Engineer: The target is a glycosyltransferase from Hyphomicrobiales: MPAGKDLKIAMVSRMVWSKGADIAVEAVSIARGRGYDVSLSLYGTPDPSNPRSLSEDTLKNWSKLPGIEWHGSTRDVRQIWAAHDLACLPTRGGEGLPRSILEAGACGRAILTTDVPGCRDLVRDGQEGWLVPPDDAAALADRICALALDRQLVAQAGINARQRITSGFTEAHVMAQMSGIYRSFAMKPA

The starting binder is a nanobody, numbered sequentially along its chain: QVQLVESGGGLVQPGGSLRLSCVASGFTSSTYSDNWFRQAPGKEREFVAGVSGIFNRPYYADSVKGRFTVSRDDAKNTVYLQMNSLKPEDTGVYYCKRYIYSRNLSLWGQGTQVTVSS

Computed backbone of the complex, before any changes:
Amino acid sequence: MPAGKDLKIAMVSRMVWSKGADIAVEAVSIARGRGYDVSLSLYGTPDPSNPRSLSEDTLKNWSKLPGIEWHGSTRDVRQIWAAHDLACLPTRGGEGLPRSILEAGACGRAILTTDVPGCRDLVRDGQEGWLVPPDDAAALADRICALALDRQLVAQAGINARQRITSGFTEAHVMAQMSGIYRSFAMKPA
Amino acid sequence: QVQLVESGGGLVQPGGSLRLSCVASGFTSSTYSDNWFRQAPGKEREFVAGVSGIFNRPYYADSVKGRFTVSRDDAKNTVYLQMNSLKPEDTGVYYCKRYIYSRNLSLWGQGTQVTVSS
Repeated sequence: MPAGKDLKIAMVSRMVWSKGADIAVEAVSIARGRGYDVSLSLYGTPDPSNPRSLSEDTLKNWSKLPGIEWHGSTRDVRQIWAAHDLACLPTRGGEGLPRSILEAGACGRAILTTDVPGCRDLVRDGQEGWLVPPDDAAALADRICALALDRQLVAQAGINARQRITSGFTEAHVMAQMSGIYRSFAMKPA
Repeated sequence: QVQLVESGGGLVQPGGSLRLSCVASGFTSSTYSDNWFRQAPGKEREFVAGVSGIFNRPYYADSVKGRFTVSRDDAKNTVYLQMNSLKPEDTGVYYCKRYIYSRNLSLWGQGTQVTVSS
């Protein structure tokens, strides 16, 4: 049973495998198949220099599915976040704290991301957003379904995300912390 | 008109097994997913398991992971739910649902009763 007004989700990233657009598309498709009124907008382009880049044909084919739309790139992310309820970045990891979730949070949007280094440094589960396991579209779908039923929870997490980012996060501060963390621990297998 | 018909329900003791079938009596030419839901008396219908038509992968509610297996036989236009290690809380009417992505259309079966009781 759909719970009312649709939950509008956006993902902003390069369209490469490590960022997880395939996971987001699958999760939203699962949620819609279960009867939830949710949608996904993808912003960003393929990276031809990346051997694991998604193709334009793949993105165009996904955009034919109801509730999935690929928009290419944009210069003004504020317009994206004004039009969407929830930022989703189901990244497979590898590069620290993504700019897109910092920007979404600064715009007062809740963050749905994966439990990988960087992402877990910004998002405390249940506070600024939610963490799911990487490569787990079913877990991501479960969270999306739950959020579709509780829009006030999403809005509150967005408020929390903005407060956390504006009170103590800057691009320089985050980069310094991530550099120290990598040097201190070395990249270790989980 | 596509109709979905579930079968294979019944009375079983805790720890037992049942295999549900859902036969589609028509042709679906576009991409779809098949899902199983269940409903206990006085409760809302809840998701159990499904197979994504986009990626052809099964997915499960946490309450049934490791005990239930969903599969499809495209030649017979049938989706199955193998239920092992059944518990009293698995009792309910089980429904199959086919979701046709391009039409945003859900098709439901009539349901089959599963009762887990000693």

Analyst: Every structure and binding outcome here is computed, and none is measured.

Engineer: The first replacement in the binder is phenylalanine 55 to leucine, in CDR2, where the ring rests against the target's Glu26. Should this variant bind worse than the starting design?

Analyst: Yes, it is predicted to be far worse, with no reliable placement on the target. Leucine may lack the broad face needed to cover that stretch of helix.

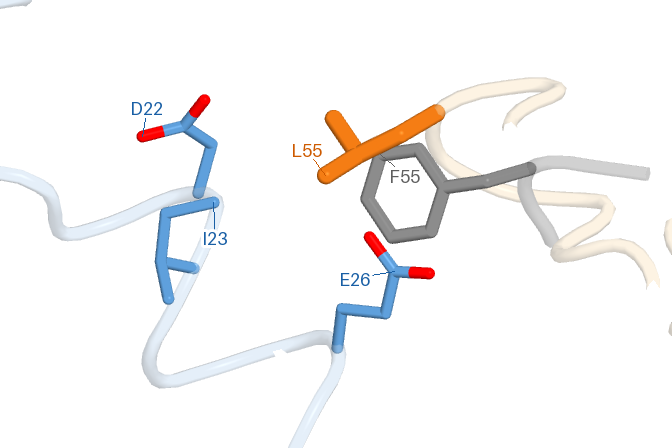
Phenylalanine 55 to leucine near Glu26, with old side chains gray, new ones orange and target residues blue. The close-ups each come from a single predicted structure, whose polar contacts are dashed; the discussion ignores those that don't recur across predictions.

Engineer: In CDR3, take lysine 97 to serine, tyrosine 99 to leucine and asparagine 104 to aspartate. Lys97 hydrogen-bonds to the backbone of target Gly33, Tyr99 lies against Arg32 and Gly33, and Asn104 grazes Arg32. How does binding look?

Analyst: Very poor in the prediction, and the docking becomes uncertain. Losing the lysine's reach and the ring could matter, but no single replacement can be blamed.

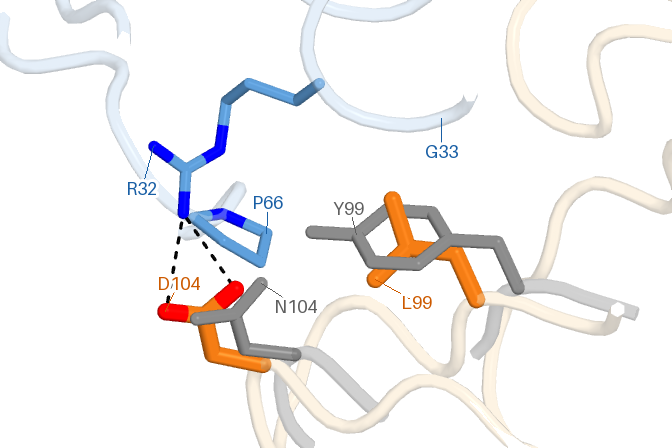
Asparagine 104 to aspartate and tyrosine 99 to leucine, near target Arg32 and Gly33.

Engineer: Are threonine 31 to aspartate, isoleucine 54 to leucine and asparagine 56 to glycine bad news together? Only Ile54 has a steady contact, with target Leu65.

Analyst: Yes, predicted binding suffers. No dependable pose emerges, so the contacts cannot show why.

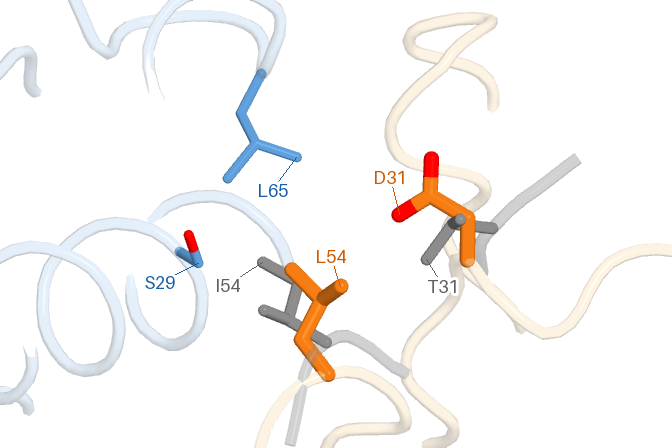
Isoleucine 54 to leucine and threonine 31 to aspartate, with target Ser29 and Leu65.

Engineer: Assume tyrosine 99 to asparagine, tyrosine 101 to glycine and serine 102 to aspartate. The tyrosines cover target Arg32, Gly33, Ser29 and Pro66, and Ser102 brushes Pro66. Is binding predicted to drop?

Analyst: No, it stays about level, so the starting design remains the current lead. The binder shifts, and the new residues only skim the target. Lys97 loses its hydrogen bond, but binder Asn35 settles against target Gly33 and binder Asp62 leaves the like-charged target Asp142, which may compensate.

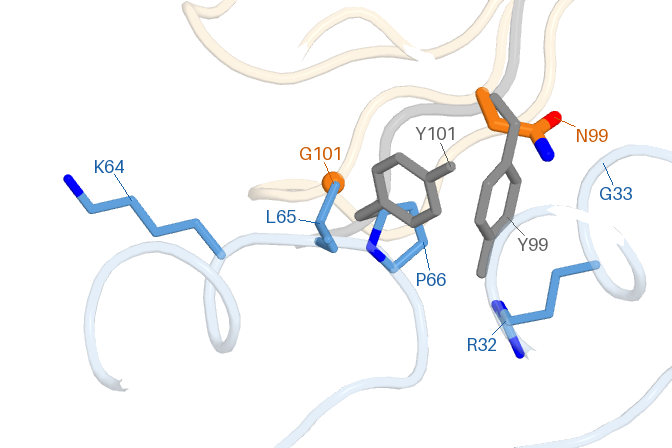
Tyrosine 101 to glycine and tyrosine 99 to asparagine near target Arg32, Gly33 and Pro66, with the old binder overlaid on the new pose.

Engineer: Now asparagine 104 to aspartate alone, at that light contact with target Arg32. Is this a stronger binder than the current lead?

Analyst: Yes, it is predicted to be stronger, and becomes the current lead. Asp104 forms a salt bridge with Arg32, probably because it adds a complementary charge with little change in shape.

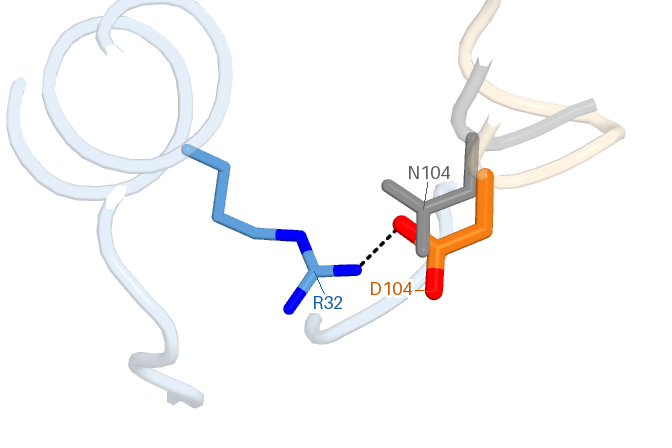
Asparagine 104 to aspartate beside target Arg32.

Engineer: Good or bad for binding: serine 52 to isoleucine? This CDR2 serine has no steady target contact.

Analyst: Very bad, by prediction, with no convincing complex. A branched, oily side chain may crowd this spot or disturb the loop.

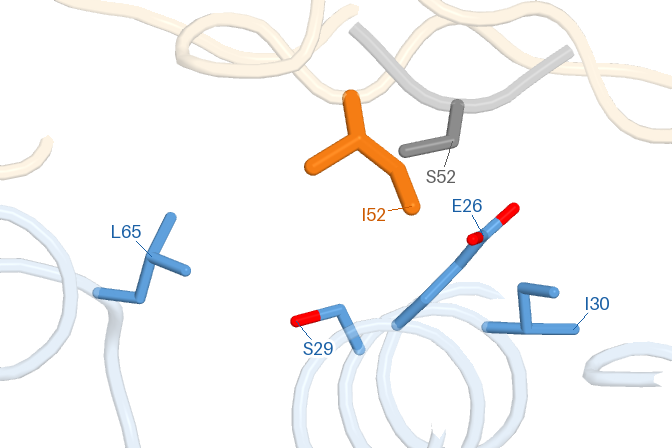
Serine 52 to isoleucine near target Glu26, Ser29 and Ile30.

Engineer: Next come isoleucine 54 to leucine, proline 58 to threonine and aspartate 104 to asparagine. Ile54 touches target Leu65, Pro58 has no lasting contact, and Asp104 pairs with Arg32. Should this bind worse?

Analyst: Yes, far worse in the model, and its position is unresolved. Giving up the salt bridge probably contributes, though the CDR2 replacements may too.

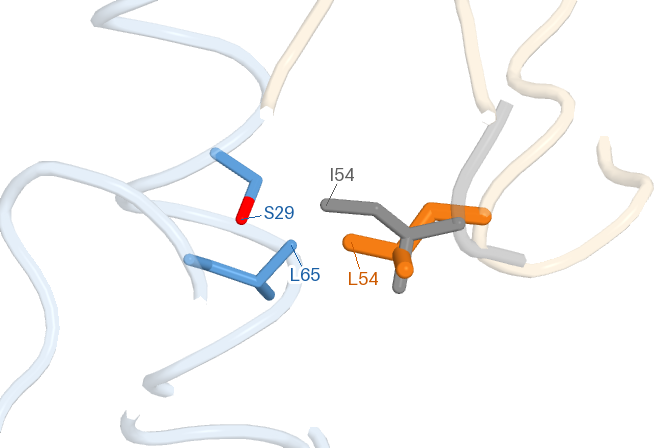
Isoleucine 54 to leucine near target Ser29 and Leu65.

Engineer: How does isoleucine 54 to phenylalanine look, at the same contact with target Leu65?

Analyst: Predicted binding deteriorates sharply, and no trustworthy pose remains. The ring may not fit with the loop as it stands.

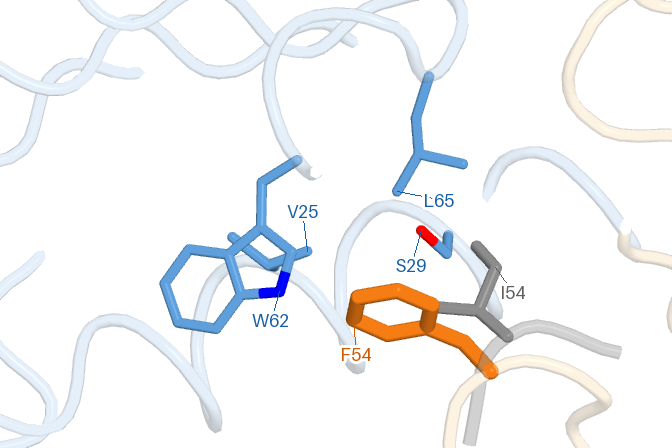
Isoleucine 54 to phenylalanine near target Trp62 and Leu65.

Engineer: Tyr59 in CDR2 leans on target Ile30. Is tyrosine 59 to tryptophan bad news?

Analyst: Yes, expected binding falls steeply, and the binder finds no clear seat. Tryptophan is still aromatic, but may be too bulky here.

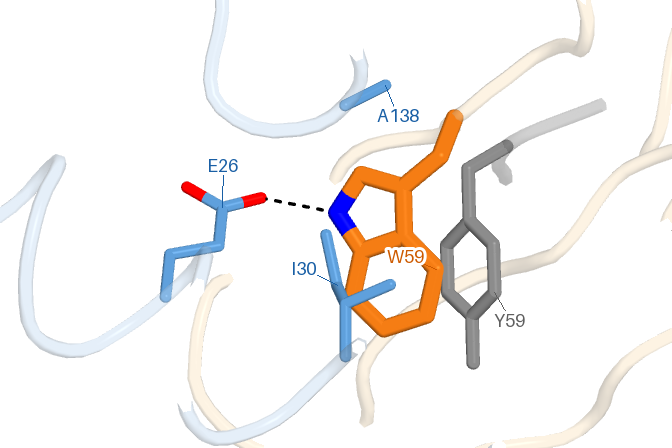
Tyrosine 59 to tryptophan near target Ile30 and Ala138.

Engineer: Assume tyrosine 59 to arginine instead, at that Ile30 contact. Is binding predicted to drop?

Analyst: Yes, heavily, again without a settled pose. A flexible, charged chain is probably a poor cover for isoleucine, so both size and character seem to matter.

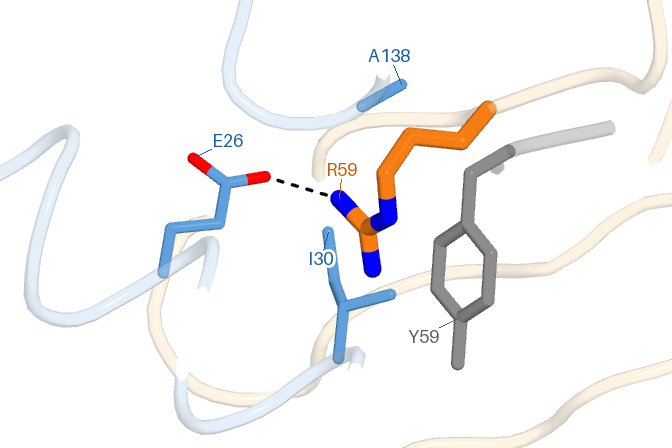
Tyrosine 59 to arginine near target Glu26 and Ile30.

Engineer: Consider serine 52 to asparagine, isoleucine 54 to phenylalanine and arginine 57 to asparagine. Ser52 has no steady partner, Ile54 meets target Leu65, and Arg57 forms a salt bridge with target Glu26. Is this variant stronger?

Analyst: Yes, it is predicted to be far stronger, and all three carry into the current lead. Asn52 hydrogen-bonds to target Ser29, Phe54 lies against Trp62 and Leu65, and Asn57 rests on Glu26 and hydrogen-bonds to it. Binder Lys97 also gains a bond to the backbone of target Arg34. Phe54 alone fares badly, so one or both asparagines may let the loop seat the ring on that hydrophobic patch.

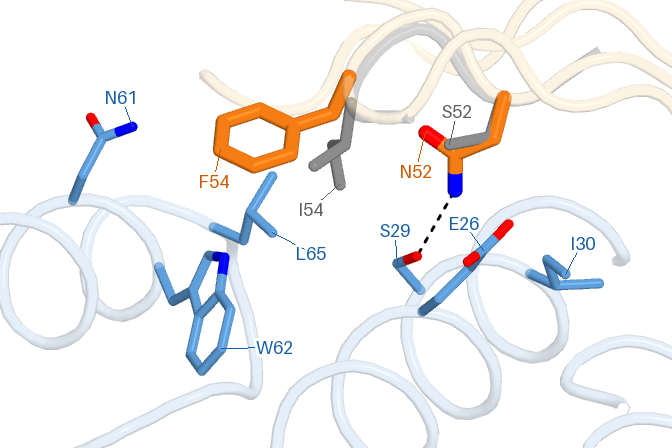
Isoleucine 54 to phenylalanine and serine 52 to asparagine, near target Ser29, Trp62 and Leu65.

Engineer: Good or bad: serine 33 to glycine, in CDR1? The serine only grazes the target's Gly33.

Analyst: Very bad for predicted binding. That contact disappears, as do the bonds from Asn52 to target Ser29 and from Lys97 to target Arg34. Glycine's flexibility may unsettle the neighbouring loops.

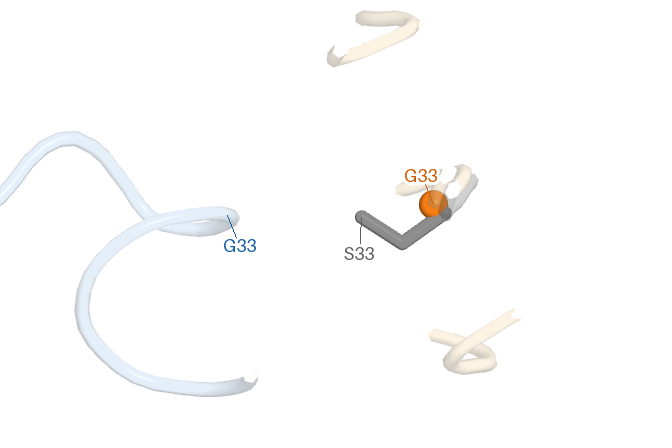
Binder serine 33 to glycine, beside target Gly33.

Engineer: Should asparagine 52 to aspartate bind worse? Asn52 hydrogen-bonds to target Ser29.

Analyst: Yes, far worse by prediction, with no credible docking. Aspartate loses the amide's hydrogen-bond donor, and its charge may repel the nearby target Glu26.

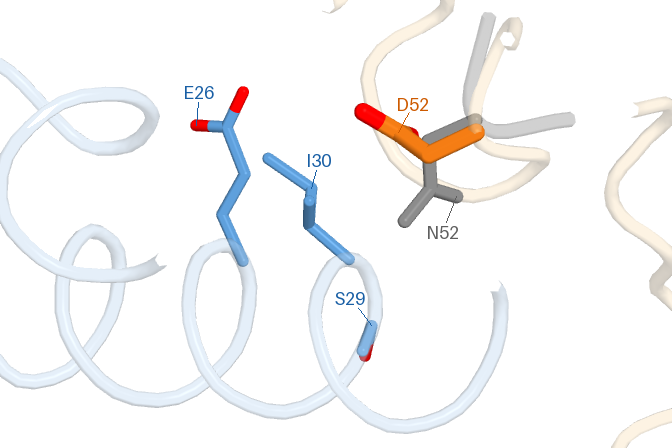
Asparagine 52 to aspartate near target Glu26 and Ser29.

Engineer: How do serine 33 to valine, tyrosine 59 to asparagine and tyrosine 101 to methionine look? Ser33 skims target Gly33, Tyr59 covers Ile30 and Arg34, and Tyr101 covers Leu65 and Pro66.

Analyst: Very poor, with the modelled complex left uncertain. Losing Tyr59 is a plausible cause given its other variants, but it is not isolated here.

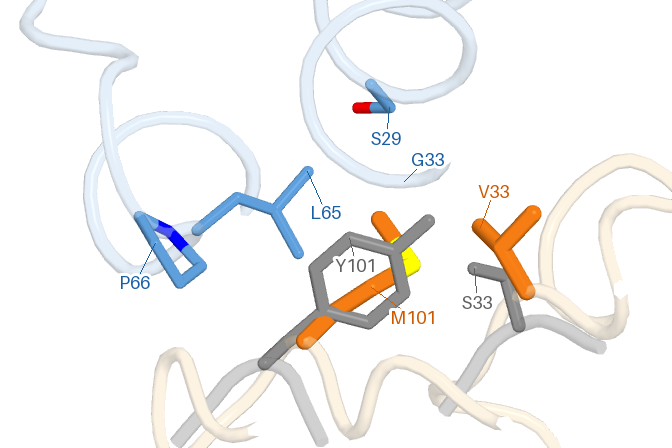
Tyrosine 101 to methionine and serine 33 to valine, near target Gly33, Leu65 and Pro66.

Engineer: Are asparagine 52 to lysine, phenylalanine 54 to tryptophan and tyrosine 101 to aspartate bad news? Asn52 bonds to target Ser29, Phe54 meets Trp62 and Leu65, and Tyr101 meets Leu65 and Pro66.

Analyst: Yes, predicted binding suffers greatly, and no firm pose is found. Extra bulk in CDR2 or a charge beside the hydrophobic patch could each be responsible.

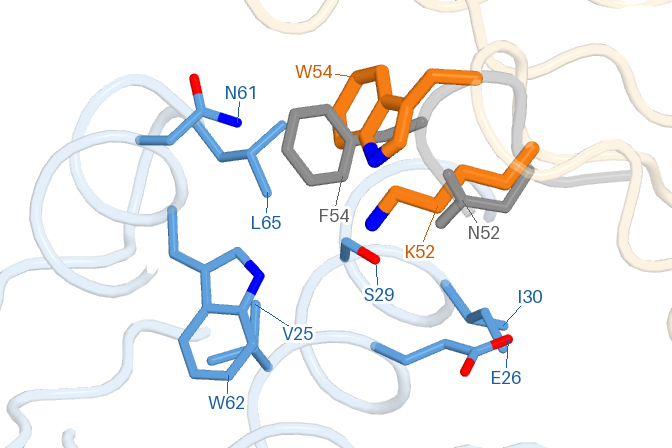
Asparagine 52 to lysine and phenylalanine 54 to tryptophan near target Ser29, Trp62 and Leu65, with the variant overlaid on the earlier pose.

Engineer: Assume glycine 53 to asparagine, at a CDR2 position with no steady target contact. Is binding predicted to drop?

Analyst: No, it is predicted to rise, making this the current lead. Asn53 has no steady contact either. Phe54 gains target Ser29 and leaves Trp62, while the Asn52 bond to Ser29 and the Lys97 bond to Arg34 disappear. These contacts do not explain the gain, though a change in loop shape might.

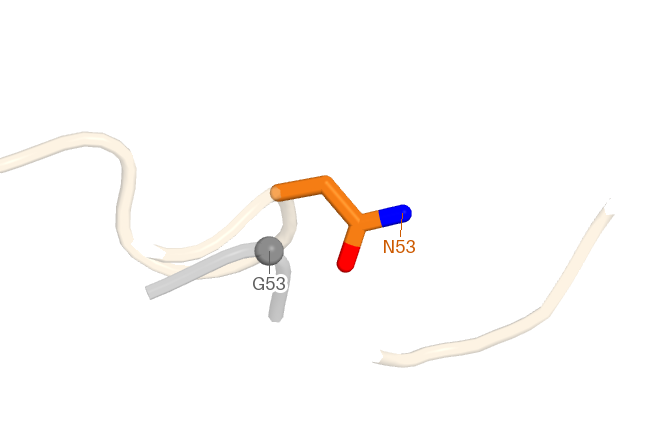
Glycine 53 to asparagine, with no target residue close enough to draw.

Engineer: Is serine 102 to asparagine a stronger binder? Ser102 lightly touches target Pro66.

Analyst: No, it is predicted to be about equivalent, and is not kept. Asn102 brushes Pro66 just as lightly, which suggests a peripheral position.

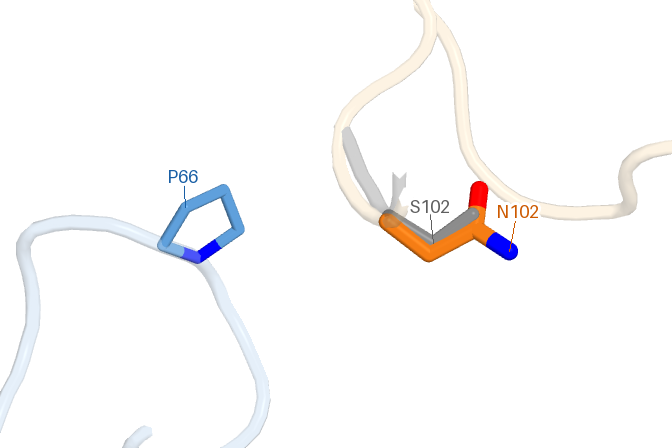
Serine 102 to asparagine beside target Pro66.

Engineer: Which design is best overall?

Analyst: The one carrying Asn52, Asn53, Phe54, Asn57 and Asp104, predicted to bind far better than the start and with a confidently modelled interface: QVQLVESGGGLVQPGGSLRLSCVASGFTSSTYSDNWFRQAPGKEREFVAGVNNFFNNPYYADSVKGRFTVSRDDAKNTVYLQMNSLKPEDTGVYYCKRYIYSRDLSLWGQGTQVTVSS

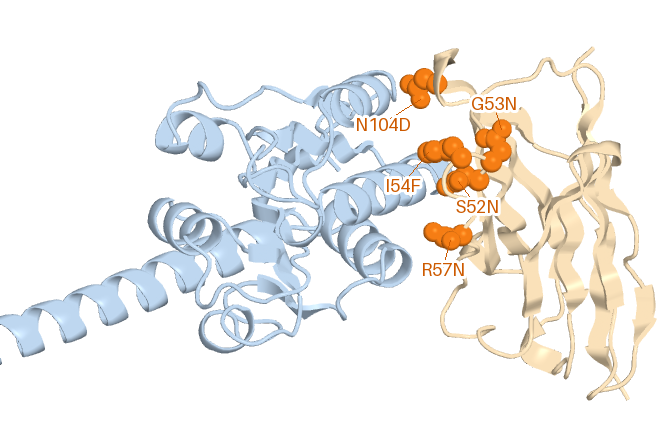
The final complex, with the target pale blue, the binder pale orange and side chains that differ from the start as orange spheres.

Engineer: What does this target want from a binder?

Analyst: The predictions favor aromatic cover along its helix and the adjoining loops. Binder Phe55 lies on target Val25 and Glu26, Phe54 on Ser29 and Leu65, and Tyr59 on Ile30 and Arg34. Framework Phe37 and Phe47 also meet Arg34, though neither is varied. Tyr99 covers Arg32 and Gly33, and Tyr101 covers Ser29 and Leu65, but these seem more negotiable, since one shifted variant does about as well without them.

Polar groups complete the fit. Binder Asn35 and Lys97 hydrogen-bond to the backbone of target Gly33, Tyr101 to the backbone of Ser29, and Asn57 to Glu26. Aspartate is favored at binder position 104, although its salt bridge to Arg32 is not among the final design's main contacts.

In the binder's CDR2, the predictions favor Phe54 together with Asn52 and Asn57, plus Asn53, and disfavor Phe54 introduced alone. They also argue against isoleucine or aspartate at 52, leucine at 55, tryptophan or arginine at 59, and glycine at 33, so even positions with little direct contact need care.